# Nanobody mutations against a YCII-related domain

A phenylalanine on a helix, with leucine, methionine and glutamates nearby, is the most distinctive residue of this site on a bacterial YCII-related domain-containing protein. The binder is a 112-residue nanobody (VHH).

Target sequence: MRFMIQVRATATSERGDPPGPEYAELFEQMGAFHEEMARAGVLLDGAGLRPSRDGWRQRYHADGRMERIDGPFAEAKELIAGYTLIQVRSVEEAQAWASRFPKPFVGIDCEIEVRRLYEEADFGPGGDMEIQRA

Starting binder: EVQLVESGGGLVQAGGSLRLSCVASGITLSRFNLAWYRQPPGNERDWVATIFFGQPFYADSVKGRFTVSRDNAKNTLYLQMNSLEPEDTATYYCWDYGNKIWGQGTLVTVSS

Co-folded model of the target and the binder:
């Protein structure tokens, strides 16, 4: 089963300021943690995201209208600054890895959110998301 | 043998450019956290640039002039140094946070 660890955006990440020398320890801790996951065979991917000013939303209306809304977006708590994708054998294993995720910002309140991915079996016979035909 | 070997250093005039390479042998470079450091003559080793999950970060003194990159197929970390200044004179080292190994260093001398 796969999980995505999402680093919640903050005012710091949305400003996009270059990190200062106080981030050296964070880089070391985060790198070492992700390398440990890679050596254990659980790490699939990970990246940082640019501030929302470099992004956009495609909005779809129920009536079929579409629009593009360029960033920035004011609600940083609804944005992510980065993600880590893992593959593990159980929810308990995912929780164990996530509990060790280093604090991703220096000197501010911050948050990670961990979400489970759908798998093909979820859509197949007997899966939770099997498409109903009648 | 497990090692990191830097190359591309040398003597260059102020305003010039150099590209440094760091080739790993006997190991694969960490996928997530690689850095360049430099040690000016008679000084401590200073952080220069990092690639962290593909995202580059730079010390203020080199920002806009240096570019860190990697080529996974060649197991190589690069540092492109442009608009070199005499203050950039140092021995440059690559550091692999994941494997906890330093390179041997390559000397860069920038003359006025």

All structures and outcomes here are computed predictions that no measurement has checked. Residues are numbered sequentially along each chain, not by an antibody scheme. Every mutation is in the binder, and each trial is compared with the parent sequence, the best design up to that point.

## Trial 1: S30Y

The binder bearing S30Y is predicted to stick to the target worse than the parent sequence. A small CDR1 serine becomes a bulky aromatic residue. Neither the starting binder nor the mutant can be placed reliably on the target, so contacts cannot explain the loss.

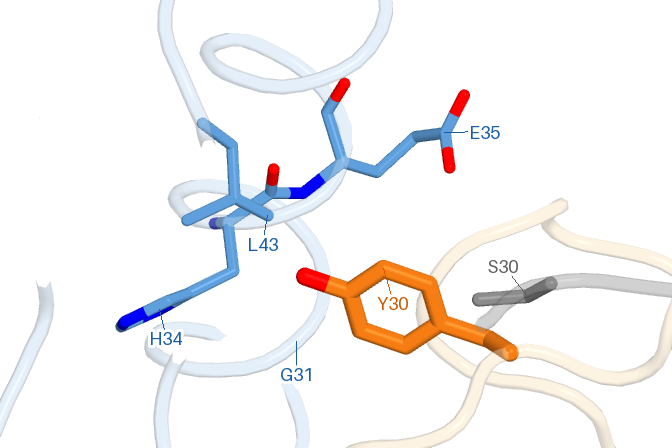
S30Y, with the old side chain in gray, the new one in orange, and target residues G31, H34, E35 and L43 in blue. Throughout, dashed lines are the polar contacts of just the one model drawn; only those that persist from model to model count as bonds in the text.

## Trial 2: F52V and F57I

If F52V and F57I are made, the binder is expected to bind the target worse. Both CDR2 positions stay hydrophobic but give up their aromatic rings. The binding mode remains uncertain, and the effects of the two mutations cannot be separated.

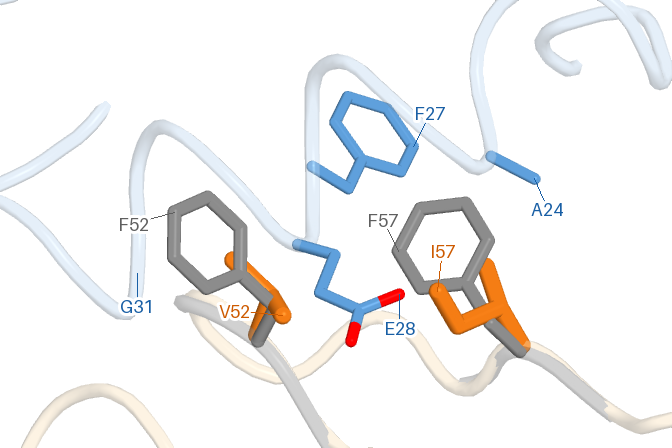
F52V and F57I with target A24, F27, E28 and G31, the old binder overlaid on the new pose.

## Trial 3: F53W

If F53W is introduced, binding is predicted to weaken. This enlarges an aromatic side chain in CDR2, but there is still no dependable model of the interface to show why it hurts.

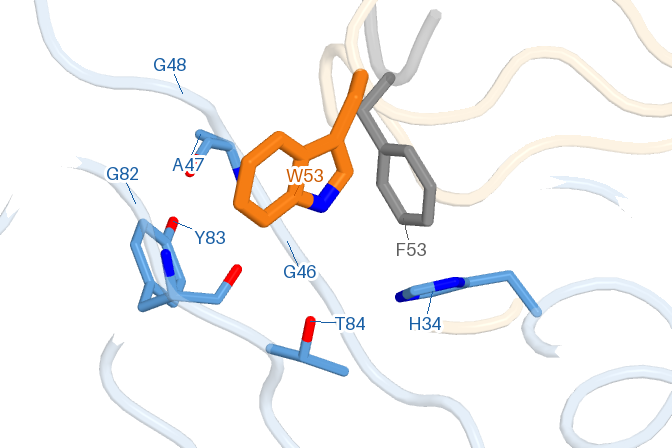
F53W with target H34, G46, A47, G48, G82, Y83 and T84.

## Trial 4: N99D

Compared with the parent sequence, the binder carrying N99D shows a loss of predicted affinity. CDR3 gains a negative charge with little change in size. That could be unwelcome near the target's glutamates, though the binder's position is too uncertain to say.

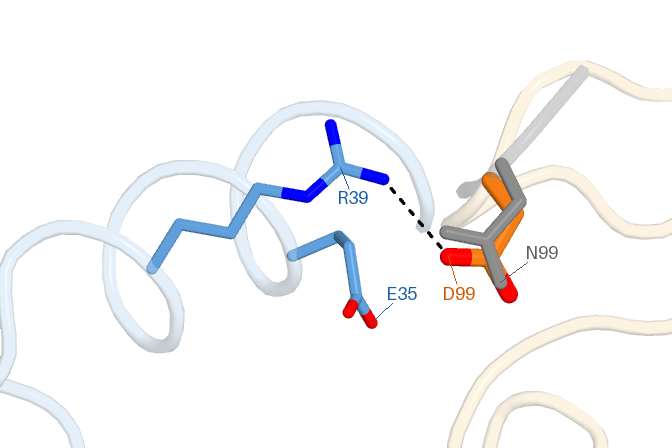
N99D with target E35 and R39.

## Trial 5: F52L

The binder bearing F52L is predicted to hold the target less well than the parent sequence. Leucine keeps this CDR2 position hydrophobic while removing the flat ring. Neither version has a well-defined placement to interpret, and the starting binder remains the parent sequence.

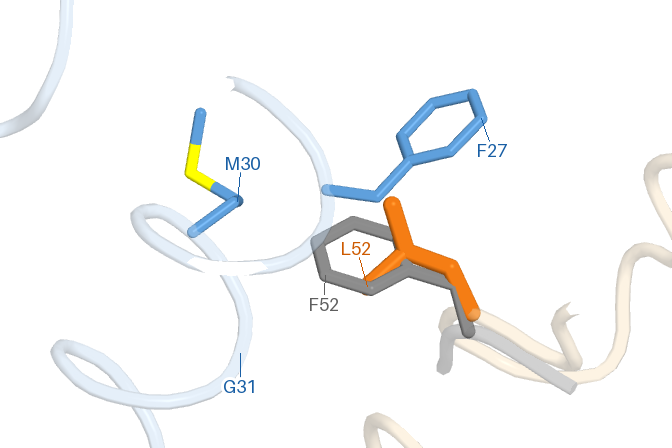
F52L with target F27, M30 and G31.

## Trial 6: N33S

If N33S is made, the binder is expected to bind better. The complex now takes a definite arrangement, in which S33 of CDR1 hydrogen-bonds to the backbone of target F27. Serine is shorter than asparagine and probably lets the loop approach the helix while still offering a polar group. N33S is carried forward.

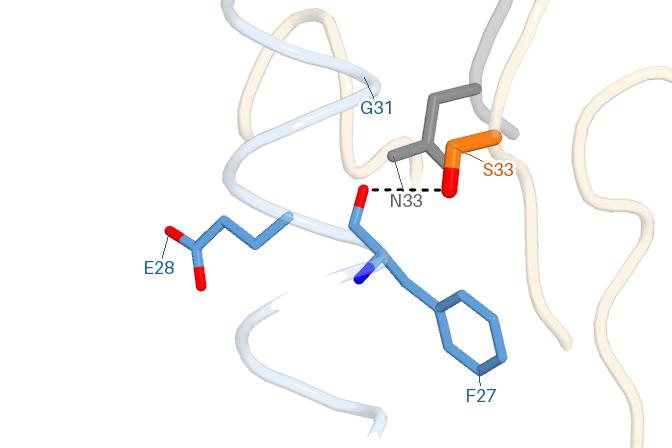
N33S with target F27, E28 and G31.

## Trial 7: F52W and Y97G

If F52W and Y97G are introduced, binding is predicted to weaken. In the parent sequence, F52 lies against the target's hydrophobic L26, F27 and M30, while Y97 of CDR3 rests on target F27 and E28. The mutant no longer has a reliable placement. Crowding by tryptophan, loss of the tyrosine ring, or both could be responsible.

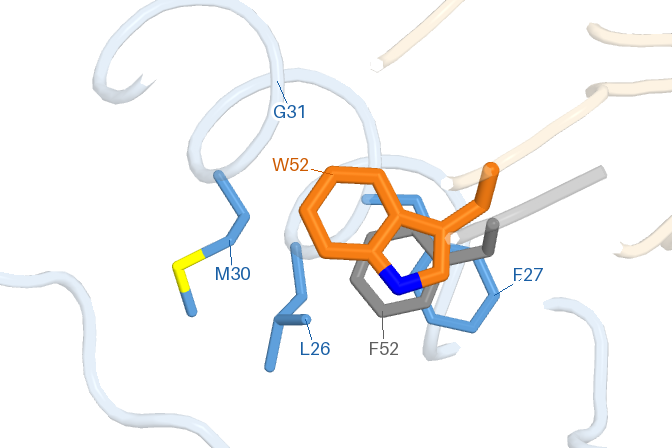
F52W with target L26, F27, M30 and G31.

## Trial 8: G98P

Compared with the parent sequence, the binder carrying G98P shows a gain in predicted affinity. The CDR3 glycine only grazes target G31, A32 and E35, whereas proline sits snugly against them. Its compact ring seems to suit the low surface left by glycine and alanine, and it may also stiffen the loop.

Elsewhere, binder S33 gains packing against target F27, binder Y97 reaches target A24, and binder K100 forms a salt bridge with target E28. G98P joins the parent sequence.

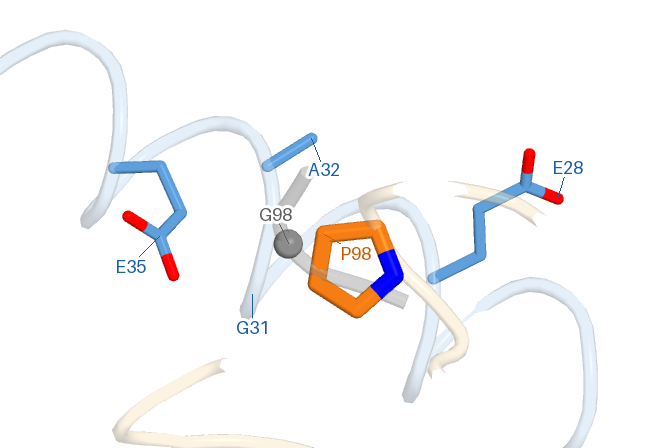
G98P with target E28, G31, A32 and E35.

## Trial 9: P98Q

The binder bearing P98Q is predicted to stick far worse than the parent sequence. Proline's fit against target G31, A32 and E35 gives way to an ill-defined complex. A long, flexible, polar side chain probably neither fits so close to the helix nor holds CDR3 in shape.

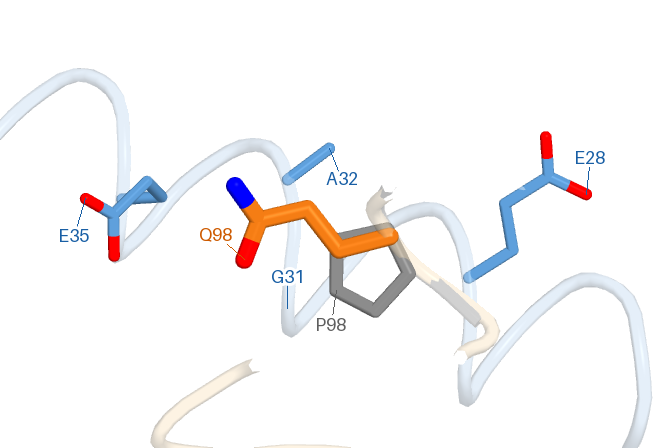
P98Q with target E28, G31, A32 and E35.

## Trial 10: Y97W

If Y97W is made, the binder is expected to bind worse. Tryptophan meets the same target residues as tyrosine, A24, F27 and E28. The larger ring finds no new partner, and the contacts alone do not explain the decline.

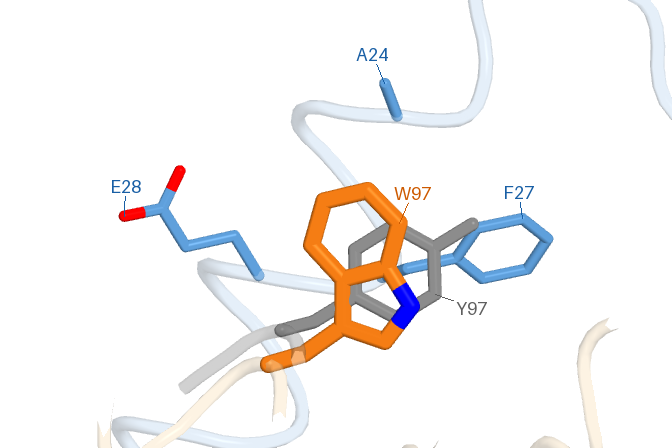
Y97W with target A24, F27 and E28.

## Trial 11: P98L

If P98L is introduced, binding is predicted to weaken. Leucine keeps contact with target A32 and E35 but loses target G31, and binder S30 loses its hydrogen bond to target E35. Since glycine, glutamine and leucine all trail proline, its shape or backbone restraint appears to matter beyond simple hydrophobicity. P98 stays.

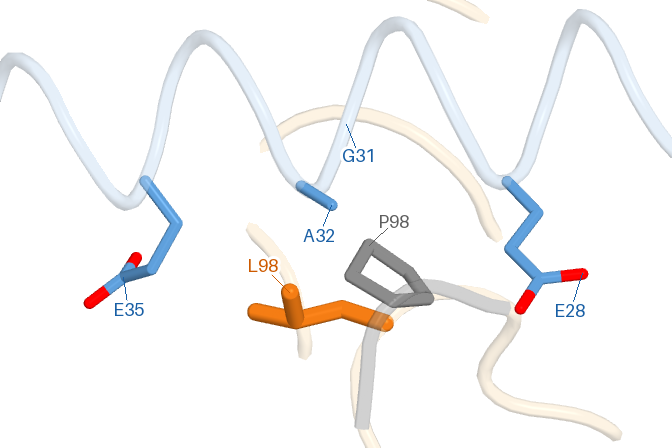
P98L with target E28, G31, A32 and E35.

## Trial 12: F53M and F57Y

Compared with the parent sequence, the binder carrying F53M and F57Y shows essentially no change in predicted affinity. Binder F53 touches target M30, H34 and A47, while methionine touches target H34 and G46. Both make a backbone-to-backbone hydrogen bond with G48 in a target strand. At binder position 57, tyrosine keeps the contact with target P19 but loses target F27.

Binder Q55 now lies against target G48 and hydrogen-bonds to its backbone, which may offset the lost packing. Neither mutation is kept.

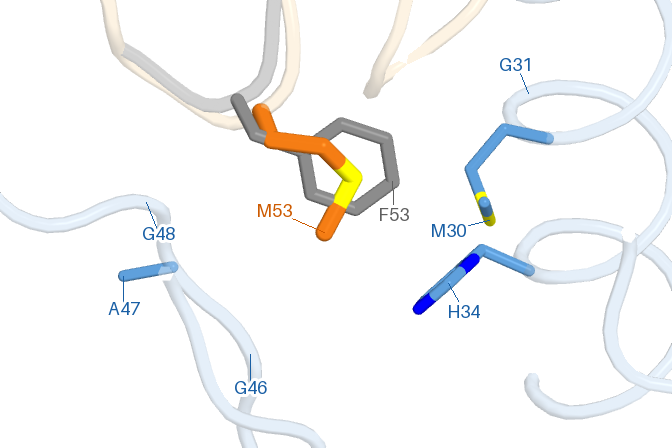
F53M with target M30, G31, H34, G46, A47 and G48.

## Trial 13: Y97I

The binder bearing Y97I is predicted to hold the target far less well than the parent sequence. Isoleucine retains target E28 but no longer reaches target A24 or F27. Packing also disappears between binder S33 and target F27, and between binder F52 and target L26. A short, branched side chain apparently cannot span the helix surface as a ring does, and nearby contacts seem to loosen as a result.

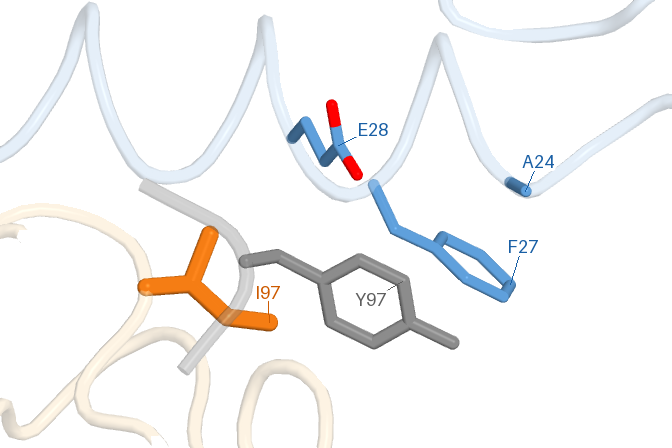
Y97I with target A24, F27 and E28.

## Trial 14: S30T and N99K

If S30T and N99K are made, the binder is expected to bind better. In CDR1, serine's hydrogen bond to target E35 is replaced by threonine packing against target G31 and E35. In CDR3, asparagine has no lasting target contact, and lysine just brushes target E35.

Their neighbours rearrange as well. Binder R31 gains a salt bridge with target E35, and binder F32 trades target E35 for G46. Binder S33 and P98 lose their packing against target F27 and E35, respectively. Extra positive charge near the glutamate plausibly helps, but neither mutation is tested alone. Both are carried forward.

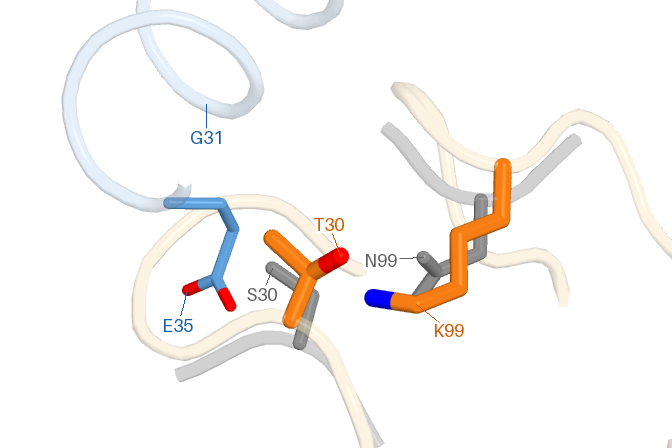
S30T and N99K with target G31 and E35.

## Trial 15: T30N and F32W

If T30N and F32W are introduced, binding is predicted to improve. Where threonine only rests against target G31 and E35, asparagine hydrogen-bonds to E35 and to the backbone of G31, while staying in contact with that glycine. Binder F32 touches target H34 and G46, whereas the broader tryptophan covers target H34, E35 and L43.

Binder R31 gives up its salt bridge and backbone hydrogen bond to target E35, and binder K99 takes over the salt bridge. Binder S33 again packs against target F27. The amide's hydrogen bonds and the indole's wider surface may each contribute, and both mutations enter the parent sequence.

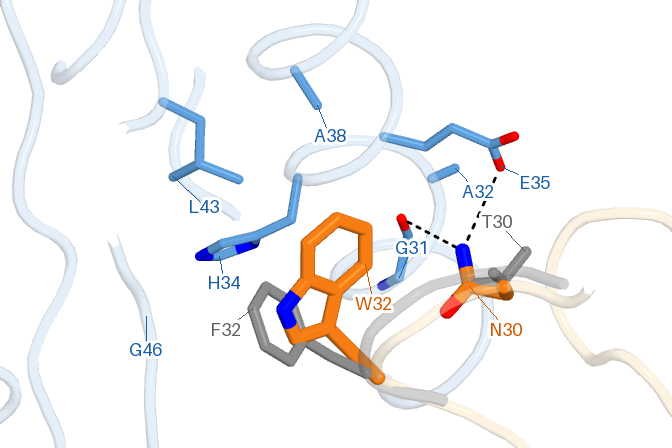
T30N and F32W with target G31, A32, H34, E35, A38, L43 and G46.

## Trial 16: Y58Q

Compared with the parent sequence, the binder carrying Y58Q shows about the same predicted affinity. The CDR2 tyrosine only skims target P18, and glutamine makes no persistent contact. This position seems to lie at the rim of the interface, with little to lose. Y58 is retained.

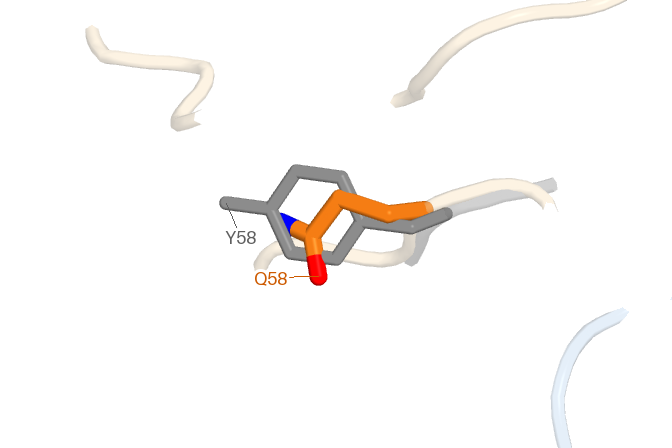
Y58Q, with no target residue near enough to be drawn.

## Trial 17: W32L and F53L

The binder bearing W32L and F53L is predicted to stick far worse than the parent sequence. Binder L32 touches target M30 and H34, giving up tryptophan's reach to E35 and L43. Binder L53 keeps target A47 and the backbone bond to G48 but loses M30 and H34. The binder's framework residue W47 also parts from target P19. The leucines probably cover too little of the surface around target H34, though the share of each is unknown.

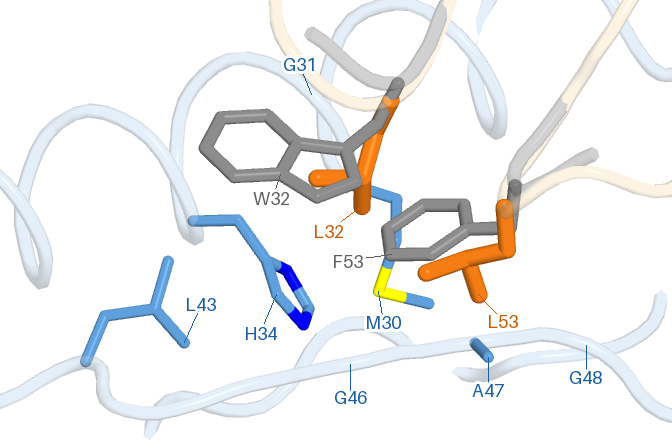
W32L and F53L with target M30, G31, H34, L43, G46, A47 and G48.

## Trial 18: W32E and F53Y

If W32E and F53Y are made, the binder is expected to bind far worse. Of tryptophan's partners, binder E32 keeps only target H34. Binder Y53 preserves phenylalanine's contacts, adding packing against target G46 and a hydrogen bond to target H34. Binder F57, however, loses target F27.

W32E is the likelier cause, since it removes a broad ring and puts negative charge near target E35, but the paired mutations leave this unproven. Neither is kept.

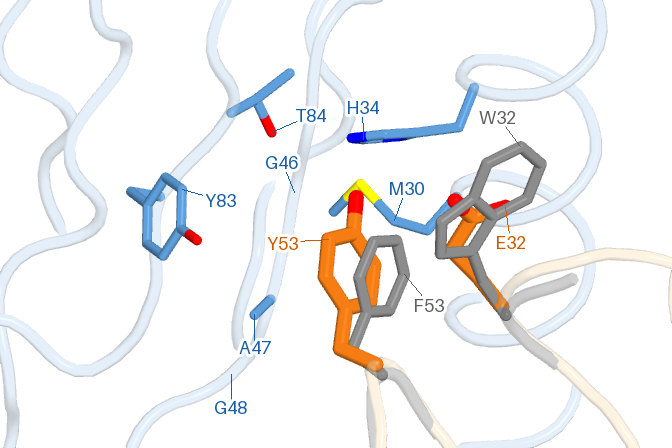
W32E and F53Y with target M30, H34, G46, A47, G48, Y83 and T84.

## The resulting design

The best design comes from trial 15 and differs from the start by S30N, F32W, N33S, G98P and N99K. It is predicted to bind far better than the starting binder, and its interface is modelled with confidence.

Final sequence: EVQLVESGGGLVQAGGSLRLSCVASGITLNRWSLAWYRQPPGNERDWVATIFFGQPFYADSVKGRFTVSRDNAKNTLYLQMNSLEPEDTATYYCWDYPKKIWGQGTLVTVSS

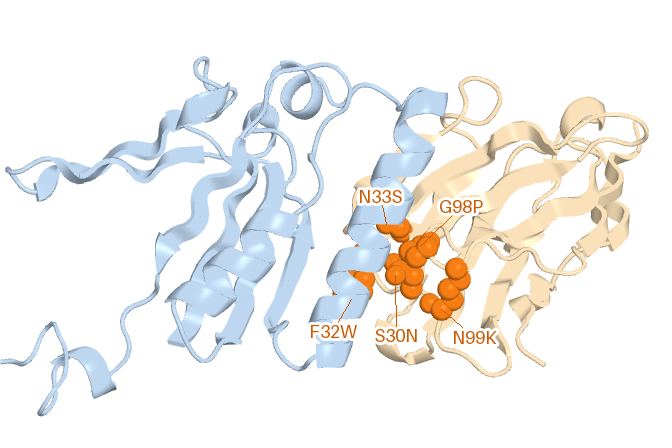
The whole final complex, with the target in pale blue, the binder in pale orange, and side chains that differ from the start as orange spheres.

## What this target wants from a binder

The predictions favor aromatic side chains around target F27. Binder F52, F57 and Y97 all meet it, supported by S33 and T50, while binder W47 and F57 cover target P19. Tyrosine suits binder position 97 better than the larger tryptophan and far better than isoleucine. Around target H34, the favored pair is binder W32 and F53, with the backbone of F53 bonded to target G48. Methionine is tolerated at position 53, at least alongside F57Y.

Where the binder comes close to the helix, the predictions favor compact residues: serine at 33 to reach the target backbone, and proline at 98 to fit over target G31 and A32. The glutamates are best met by polar or positive groups, with binder N30 and K99 engaging target E35 and binder K100 pairing with target E28.

The predictions argue against replacing binder P98 with a longer side chain, exchanging the rings at binder positions 52 and 97 for aliphatic groups, and shrinking 32 and 53 together. More tentatively, they disfavor acidic residues at binder positions 32 and 99, close to target E35.